# Substitutions in a minibinder against a Mycolicibacterium protein

Our target is a nuclear transport factor 2 family protein from Mycolicibacterium: MHRQAGVPAAQSEIETFVAGWAQFWAAPGDASGVHDLVTDEVILNWPGATEPIRGRDAYAERLGAAVQLIPDLTLSVVDFAHRDGLLMLAWEARGTIGGELRRWPGVDRFRLHGTRSAETTVVFDTGAVAPAAPSPRR

Our starting design is a 67-residue minibinder: MAEVLEDLLEMMREAREEAEEDPGAARVLEALRELGEWLLKSPAFKRMPEPERRRFRRELEEEARRS

Co-folded model of the target and the binder:
């Protein structure tokens, strides 16, 4: 691919962030690795929440809760676009919910400072991950 | 979602202003167009109130057509 000569540092920072995001979500673990992807005073806007989640530790705690709820959760990059530090990243999530493997799409909007997000807005249909009524286990 | 769609539209308009003279801006505009189409089909978009869905569908489809 022909490299754009316009803003090499900004392009390099976007690519570094996306690679780190992909690496994190391929194997989230306890989600502590997200500390390397966000600023100290990051803001996280979660779908359905009336208040933002603030700070690196609270961000990691929220993602950790999601992984505890869906232990095999992973996300992968579908596509992304960026301009002036604003990154839109389309993803596909996979995880077992109610005993069945599901896939659902979403998008994150990141406001980047360097290679870290200063504000993340997560968008997906929370009904897609709502647990069904408990079923008898076979 | 509405806030994300507003930002997407703004990014598309800014990239279009530069696209005639900057191949990089043209590539950014194409990527944004594809993302917009993906968003219009997403479950999250379909759960938005109907007036907002009509507005954003119209605006995103119009920007994509101009691309």
């Amino acid at each position: 691919m022909h490299r754009q000569a316009g803003v090499p540092a900004a392009q390099s920072e976007i690519e570094t962030f996306v690679a780190g995001w992909a690496q994190f979500w391929a194997a989230p673990g306890d989600a502590s690795g997200v500390h390397d992807l966000v600023t100290d005073e990051v803001i996280l806007n979660w779908p359905g929440a009336t208040e933002p989640i603030r700070g690196r530790d609270a961000y990691a705690e929220r993602l950790g809760a999601a992984v505890q709820l869906i232990p095999d959760l992973t996300l992968s990059v579908v596509d992304f676009a960026h301009r002036d530090g604003l990154l839109m990243l389309a993803w596909e999530a996979r995880g077992t919910i109610g005993g069945e493997l599901r896939r659902w799409p979403g998008v994150d909007r990141f406001r980047l400072h360097g290679t870290r997000s200063a504000e993340t807005t997560v968008v997906f249909d929370t009904g897609a991950v709502a647990p069904a009524a408990p079923s008898p286990r076979r | 979602m509405a806030e994300v769609l507003e930002d997407l539209l703004e990014m598309m308009r800014e990239a279009r202003e530069e696209a005639e003279e900057d191949p990089g801006a043209a590539r950014v505009l194409e990527a944004l167009r594809e993302l917009g189409e993906w968003l219009l089909k997403s479950p999250a978009f379909k759960r938005m109130p109907e007036p907002e869905r009509r507005r954003f569908r119209r605006e995103l489809e119009e920007e994509a057509r101009r691309s």

Let's look at the site, which is mostly a face of β-strands. The target offers a nonpolar patch, including Leu86, Met88, Pro105, Val107 and Val123, with charged Asp79, Arg83, Arg109 and Asp125 around it. The binder covers this with helices 1 and 2, while helix 3 reaches the target's loop at Phe124 and Asp125.

Every structure and outcome here comes from computation, and none has been measured. Each mutant is made from the running best, initially the starting design, and compared with it.

## Met11Tyr and Val28Gln

Met11Tyr with Val28Gln is predicted to be damaging. Met11, on helix 1, lies against the target's His82, Arg83, Leu86 and Met88, while Val28, on helix 2, grazes His82. The mutant cannot be placed reliably. Perhaps a rigid ring fits poorly where flexible methionine sat.

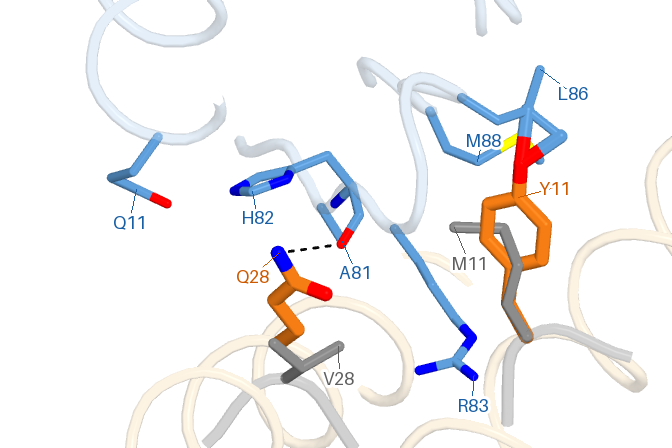
Met11Tyr and Val28Gln near the target's His82, Arg83, Leu86 and Met88, with old side chains gray, new ones orange and target residues blue. These views use one predicted model apiece and draw its polar contacts as dashes; the discussion ignores those that don't recur across predictions.

## Val28Ala and Leu35Ile

Together, Val28Ala and Leu35Ile are predicted to be strongly advantageous. On helix 2, Ile35 keeps leucine's contacts with the target's Met88 and Ala90 and adds Val107. Position 28 now brushes target Ala81 instead of His82. Elsewhere, binder Leu32 gains Met88, binder Trp38 trades Ala90 for Val123, and binder Arg47 loses its salt bridge to Asp125. Isoleucine's branching may suit this nonpolar surface, although either substitution could be responsible. We carry both forward.

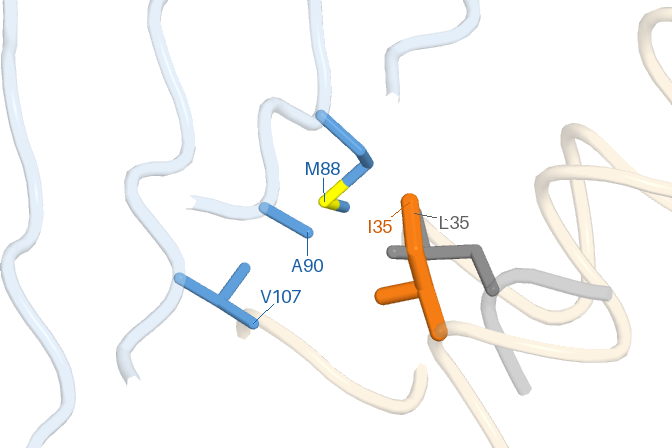
Leu35Ile beside the target's Met88, Ala90 and Val107.

## Val4Leu and Gly24Glu

Next come Val4Leu and Gly24Glu, a pair predicted to be advantageous. On helix 1, Leu4 meets the same target residues as valine: Met88, Arg109 and Thr121. Position 24, on helix 2, makes no lasting contact either way. Leucine may fill the space better, or glutamate may steady the helix; the contacts don't tell us. Both join the running best.

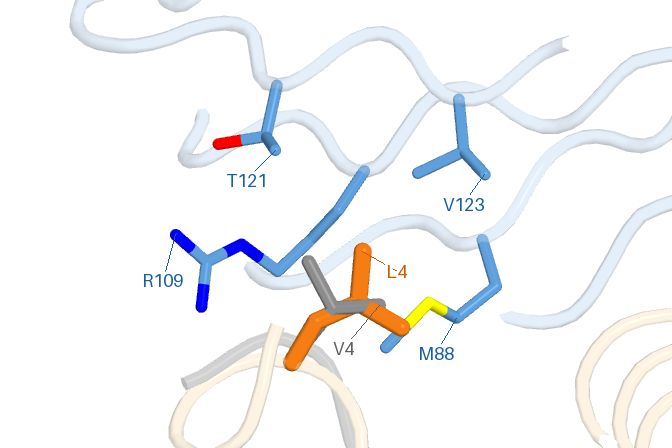
Val4Leu with the target's Met88, Arg109, Thr121 and Val123.

## Leu4Ala and Glu18Leu

Combining Leu4Ala with Glu18Leu is predicted to be severely damaging. Ala4 gives up the target's Met88, Arg109 and Thr121 and only grazes Val123. Further along helix 1, Leu18 meets target Arg83, where the running best's glutamate has no stable partner. The binder sits differently, which suggests that shortening position 4 removes an anchor.

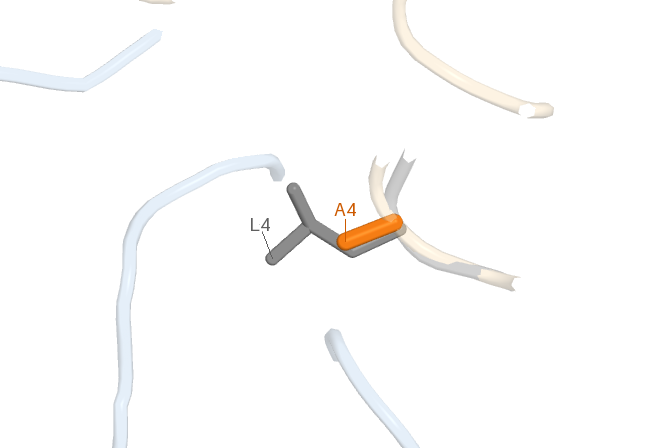
Leu4Ala, with the old binder laid onto the new pose and no target residue close enough to draw.

## Ala31Met and Arg47Lys

Ala31Met plus Arg47Lys is predicted to be highly damaging. On helix 2, Ala31 touches the target's Asp79, and methionine extends to Phe80 and Ala81 as well. On helix 3, Lys47 makes a salt bridge to target Asp125 that the arginine had lost. So contacts are gained, and they don't explain the result.

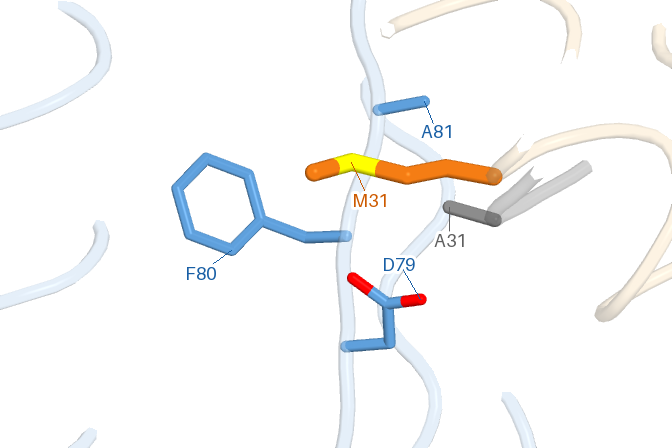
Ala31Met beside the target's Asp79, Phe80 and Ala81.

## Met11Ala and Ala31Glu

The mutant carrying Met11Ala and Ala31Glu is predicted to suffer severe damage, and its position on the target is uncertain. Alanine is probably too short to replace methionine against the target's His82, Arg83, Leu86 and Met88. Glu31 would also bring a negative charge toward target Asp79.

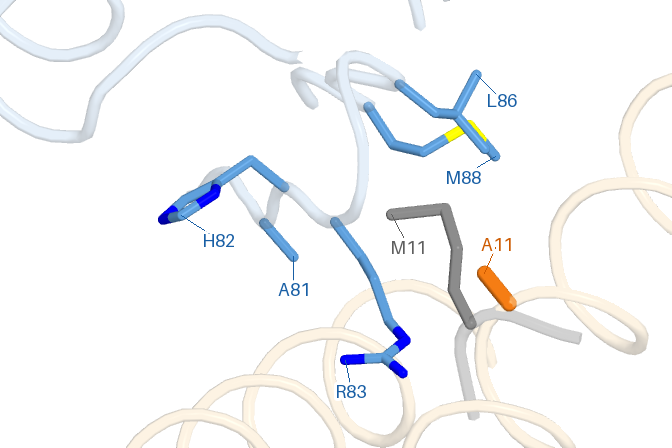
Met11Ala with the target's Ala81, His82, Arg83, Leu86 and Met88.

## Glu3Thr and Met11Tyr

Now Glu3Thr accompanies Met11Tyr, and this is predicted to be strongly damaging. Glu3, on helix 1, rests against the target's Arg109, and Met11 occupies the patch around Leu86. No dependable arrangement emerges once they are replaced. Tyrosine has now fared poorly with different partners, making it the likelier cause.

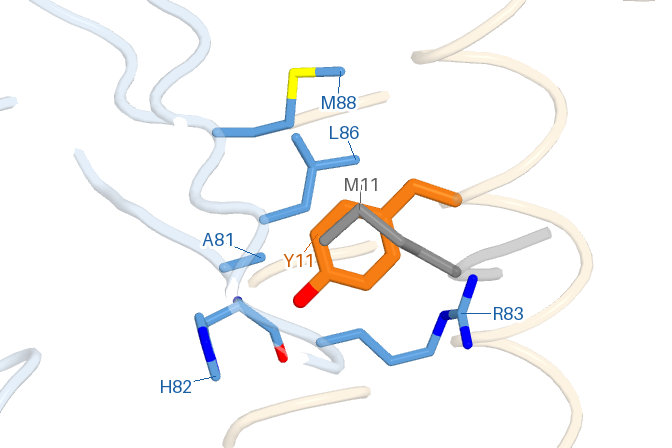
Met11Tyr near the target's His82, Arg83, Leu86 and Met88.

## Leu32Arg and Trp38Phe

Heavy damage is predicted for Leu32Arg with Trp38Phe, both on helix 2. Leu32 covers the target's Ala81 and Met88, and Trp38 spans its Pro105, Gly106, Val107, Val123 and Phe124. We have no trustworthy placement for the mutant. Burying arginine's charge could be costly, though the smaller ring may contribute.

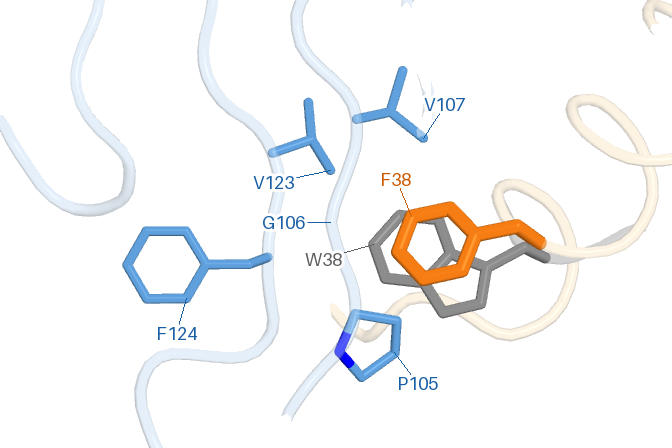
Trp38Phe with the target's Pro105, Gly106, Val107, Val123 and Phe124.

## Glu3Asp and Leu39Ile

Glu3Asp and Leu39Ile are predicted to be very damaging together. The shorter Asp3 hardly reaches the target's Arg109, and Ile39, on helix 2, loses leucine's contact with Val123. Binder Met11 also lets go of target Arg83, and binder Trp38 of target Val107. Even conservative substitutions seem able to loosen packing across the interface.

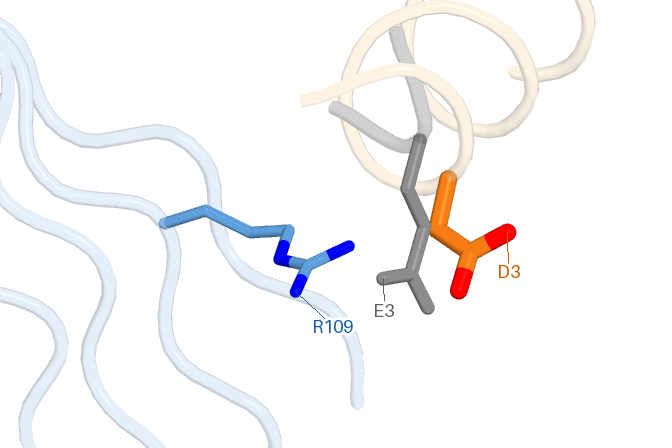
Glu3Asp beside the target's Arg109.

## Met11Ser and Arg47Lys

Pairing Met11Ser with Arg47Lys is predicted to be severely damaging. Serine loses the target's His82 and Met88 and only skims Arg83 and Leu86. Neither side chain at binder position 47 holds a contact here, so the lost methionine packing is the more plausible explanation.

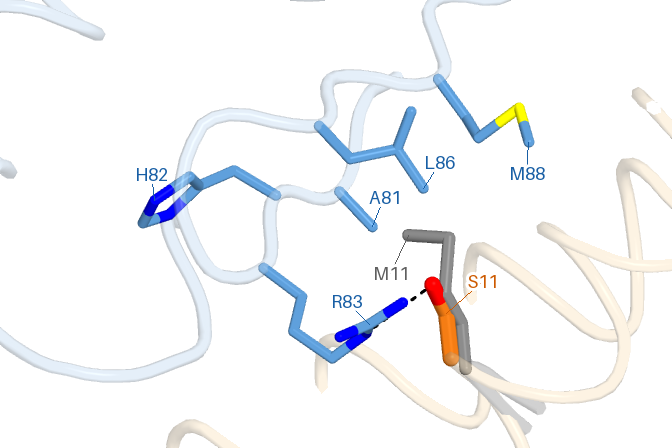
Met11Ser near the target's His82, Arg83, Leu86 and Met88.

## Glu14Leu and Leu32Phe

With Glu14Leu and Leu32Phe, the predicted effect is strongly damaging. Leu14, on helix 1, cannot keep glutamate's salt bridge to the target's Arg83, and Phe32 may be too bulky for leucine's place against target Ala81 and Met88. The binder's location is unresolved, and this mutant alone cannot separate those possibilities.

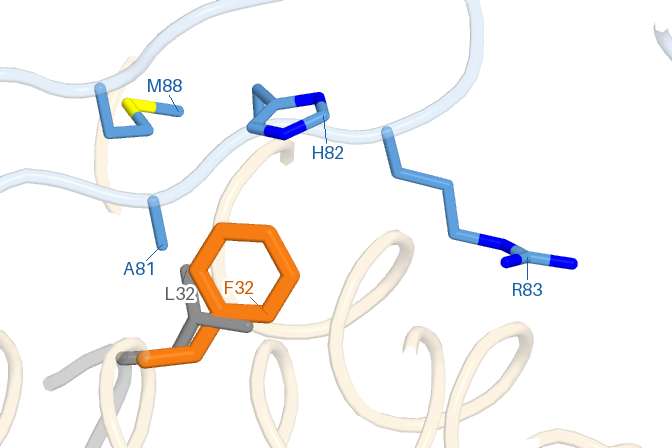
Leu32Phe with the target's Ala81, His82, Arg83 and Met88.

## Glu18Leu and Glu20Arg

On helix 1, Glu18Leu with Glu20Arg is predicted to be damaging. Neither glutamate engages the target consistently, nor does the new arginine. Leu18, however, meets the target's His82, Arg83 and Met88 in a different binding arrangement. It may be competing for the patch that binder Met11 normally covers.

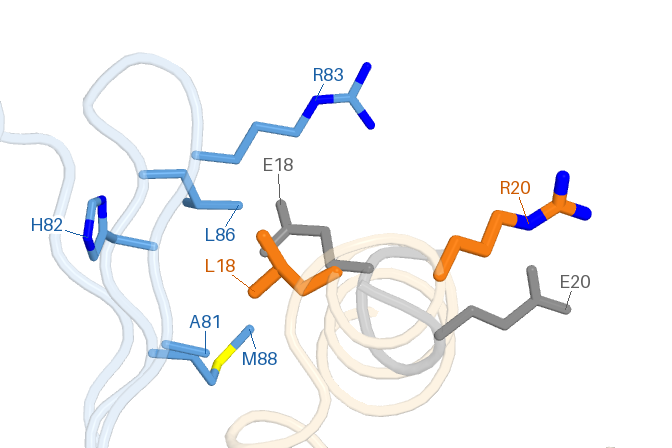
Glu18Leu and Glu20Arg, with the old binder laid onto the new pose, near the target's His82, Arg83 and Met88.

## Glu18Lys and Ala44Asn

Damage is also predicted for Glu18Lys with Ala44Asn. Position 18 stays free of lasting contacts. On helix 3, Asn44 settles against the target's Val123, which alanine only brushes, and binder Met11 gains target Ala81. These contacts give no clear reason, though a lysine in the vicinity of target Arg83 might be unfavorable.

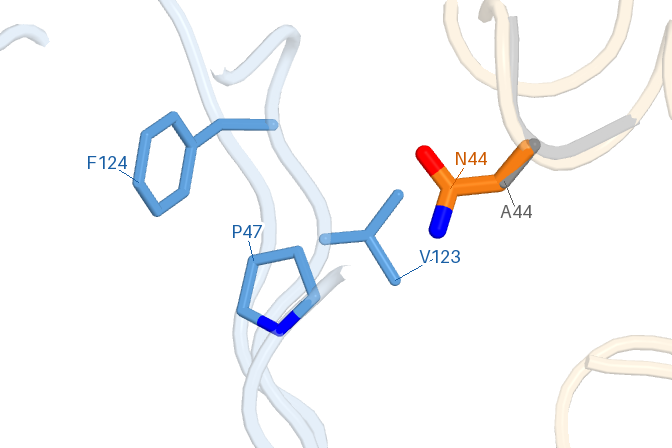
Ala44Asn beside the target's Pro47, Val123 and Phe124.

## Leu8Phe and Met11Phe

Introducing Leu8Phe and Met11Phe is predicted to be highly damaging. Leu8 and Met11 sit a turn apart on helix 1, both touching the target's Met88. With the rings present, no convincing complex emerges, perhaps because they crowd the helix away from the strands.

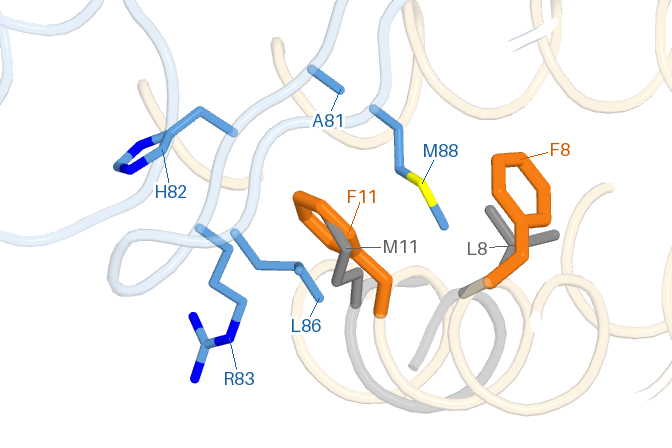
Met11Phe and Leu8Phe near the target's His82, Arg83, Leu86 and Met88.

## Leu4Ala and Ala44Leu

Leu4Ala, this time with Ala44Leu, is predicted to be severely damaging. Ala4 makes only glancing contact with the target's Met88 and Val123, while Leu44 reaches its Phe124 and Asp125. The binder shifts: its Leu8 and Leu32 leave Met88, and its Trp38 exchanges Val107 for target Val78 and Trp91. Again, a larger residue at position 4 appears to help hold the binder in place.

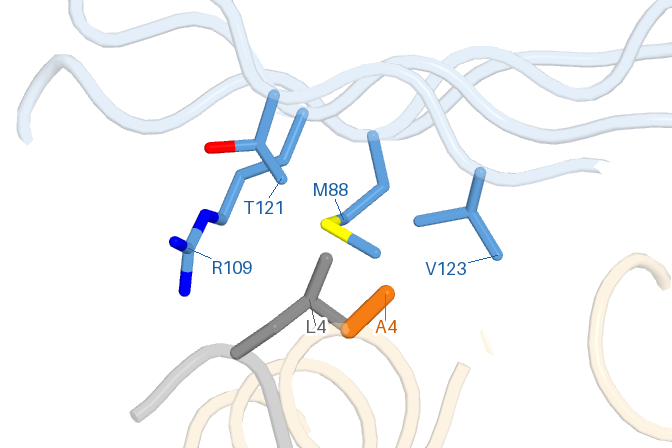
Leu4Ala with the target's Met88, Arg109, Thr121 and Val123.

## Met11Leu and Ala44Tyr

For Met11Leu with Ala44Tyr, the prediction is heavy damage. Leu11 retains the target's His82, Arg83, Leu86 and Met88. Tyr44 replaces a faint touch on target Val123 with packing against Pro47 and Phe124, plus a hydrogen bond to the Phe124 backbone. Nothing in these contacts accounts for the loss.

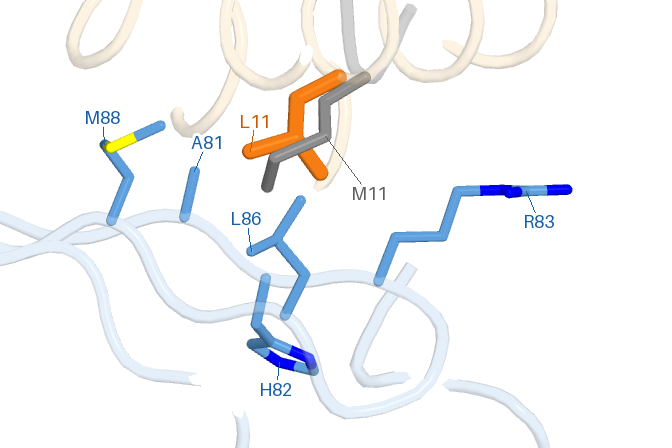
Met11Leu beside the target's His82, Arg83, Leu86 and Met88.

## Glu14Leu and Trp38Leu

Glu14Leu with Trp38Leu is predicted to be strongly advantageous. Leu14 still lies against the target's Arg83, giving up the salt bridge but also removing a negative charge near target Asp84. Leu38 keeps the target's Pro105 and Val107 and releases Gly106, Val123 and Phe124. Binder Leu39 gains Val107, while binder Leu8 loses Met88.

Reduced repulsion or a closer fit of helix 2 could explain the gain, and we cannot credit either alone. The result also points to Leu32Phe as the likelier problem in the earlier Glu14Leu mutant. Both leucines enter the running best.

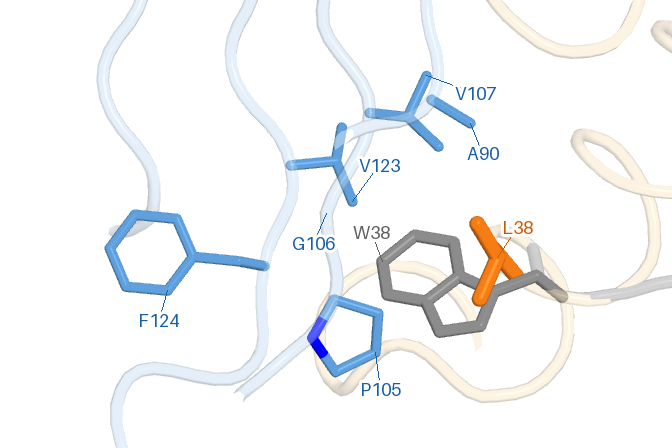
Trp38Leu with the target's Pro105, Gly106, Val107, Val123 and Phe124.

## Met11Val and Glu18Leu

Met11Val and Glu18Leu are jointly predicted to be very damaging. In this running best, Met11 covers the target's His82, Leu86 and Met88, and Glu18 forms a salt bridge with Arg83. Val11 reaches only Arg83, and Leu18 finds no stable partner. Binder Leu4 gains target Thr121, apparently too little compensation.

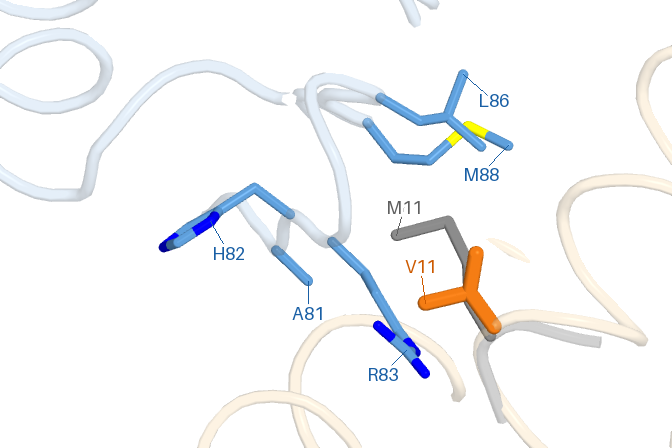
Met11Val near the target's His82, Arg83, Leu86 and Met88.

## Glu3Gln and Met11Ser

The combination of Glu3Gln and Met11Ser is predicted to be strongly damaging. Position 3 loses its slight contact with the target's Arg109 and Arg111. Ser11 leaves methionine's patch uncovered and hydrogen-bonds to target Arg83. That arginine also picks up binder Asp7 and Glu10 but loses its salt bridge to Glu18. New polar contacts seem a poor exchange for nonpolar packing here.

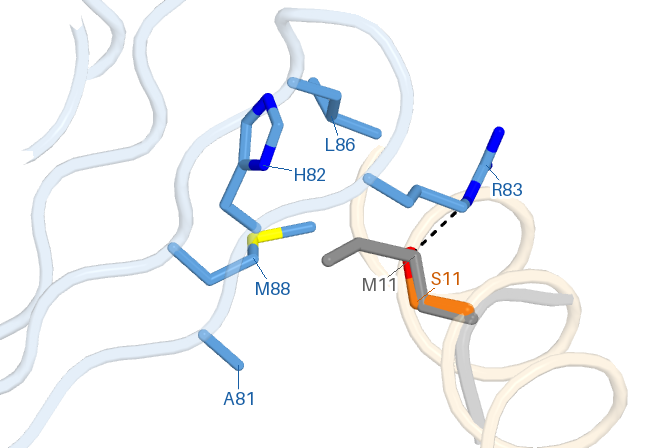
Met11Ser with the target's Ala81, His82, Arg83, Leu86 and Met88.

## What this target wants from a binder

The overall best design is: MAELLEDLLEMMRLAREEAEEDPEAARALEALREIGELLLKSPAFKRMPEPERRRFRRELEEEARRS

It carries Val4Leu, Glu14Leu, Gly24Glu, Val28Ala, Leu35Ile and Trp38Leu. Relative to the start, this set is predicted to be strongly advantageous, and the interface is modelled with confidence.

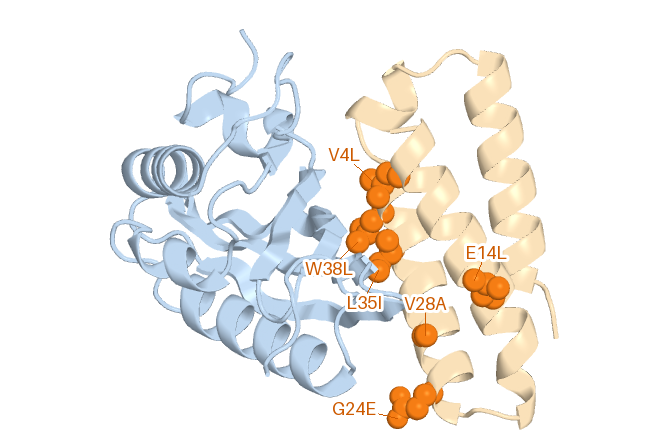
The whole final complex, with the target pale blue, the binder pale orange and side chains that differ from the start as orange spheres.

So what do the predictions favor? On helix 1, they favor leucine at position 4, against the target's Met88 and Arg109, and methionine at 11, against its His82, Leu86 and Met88. Every mutant replacing Met11 fares worse, although each carries another substitution too. Around this core, binder Asp7 and Glu18 pair with target Arg109 and Arg83 respectively, and binder Leu14 rests against Arg83.

On helix 2, they favor a small Ala31 beside target Asp79, followed by medium-sized aliphatic side chains. Leu32 covers the target's Ala81 and Met88, Ile35 its Met88 and Val107, Leu38 its Pro105 and Val107, and Leu39 its Val107 and Val123.

With the same caution about paired substitutions, the predictions argue against alanine at binder position 4, leucine or lysine at 18, isoleucine at 39, and larger residues at 8, 31, 32 or 44. Extra contacts at the rim are no guarantee of improvement. What the predictions favor most is a closely fitting nonpolar surface over the target's Met88 and Val107.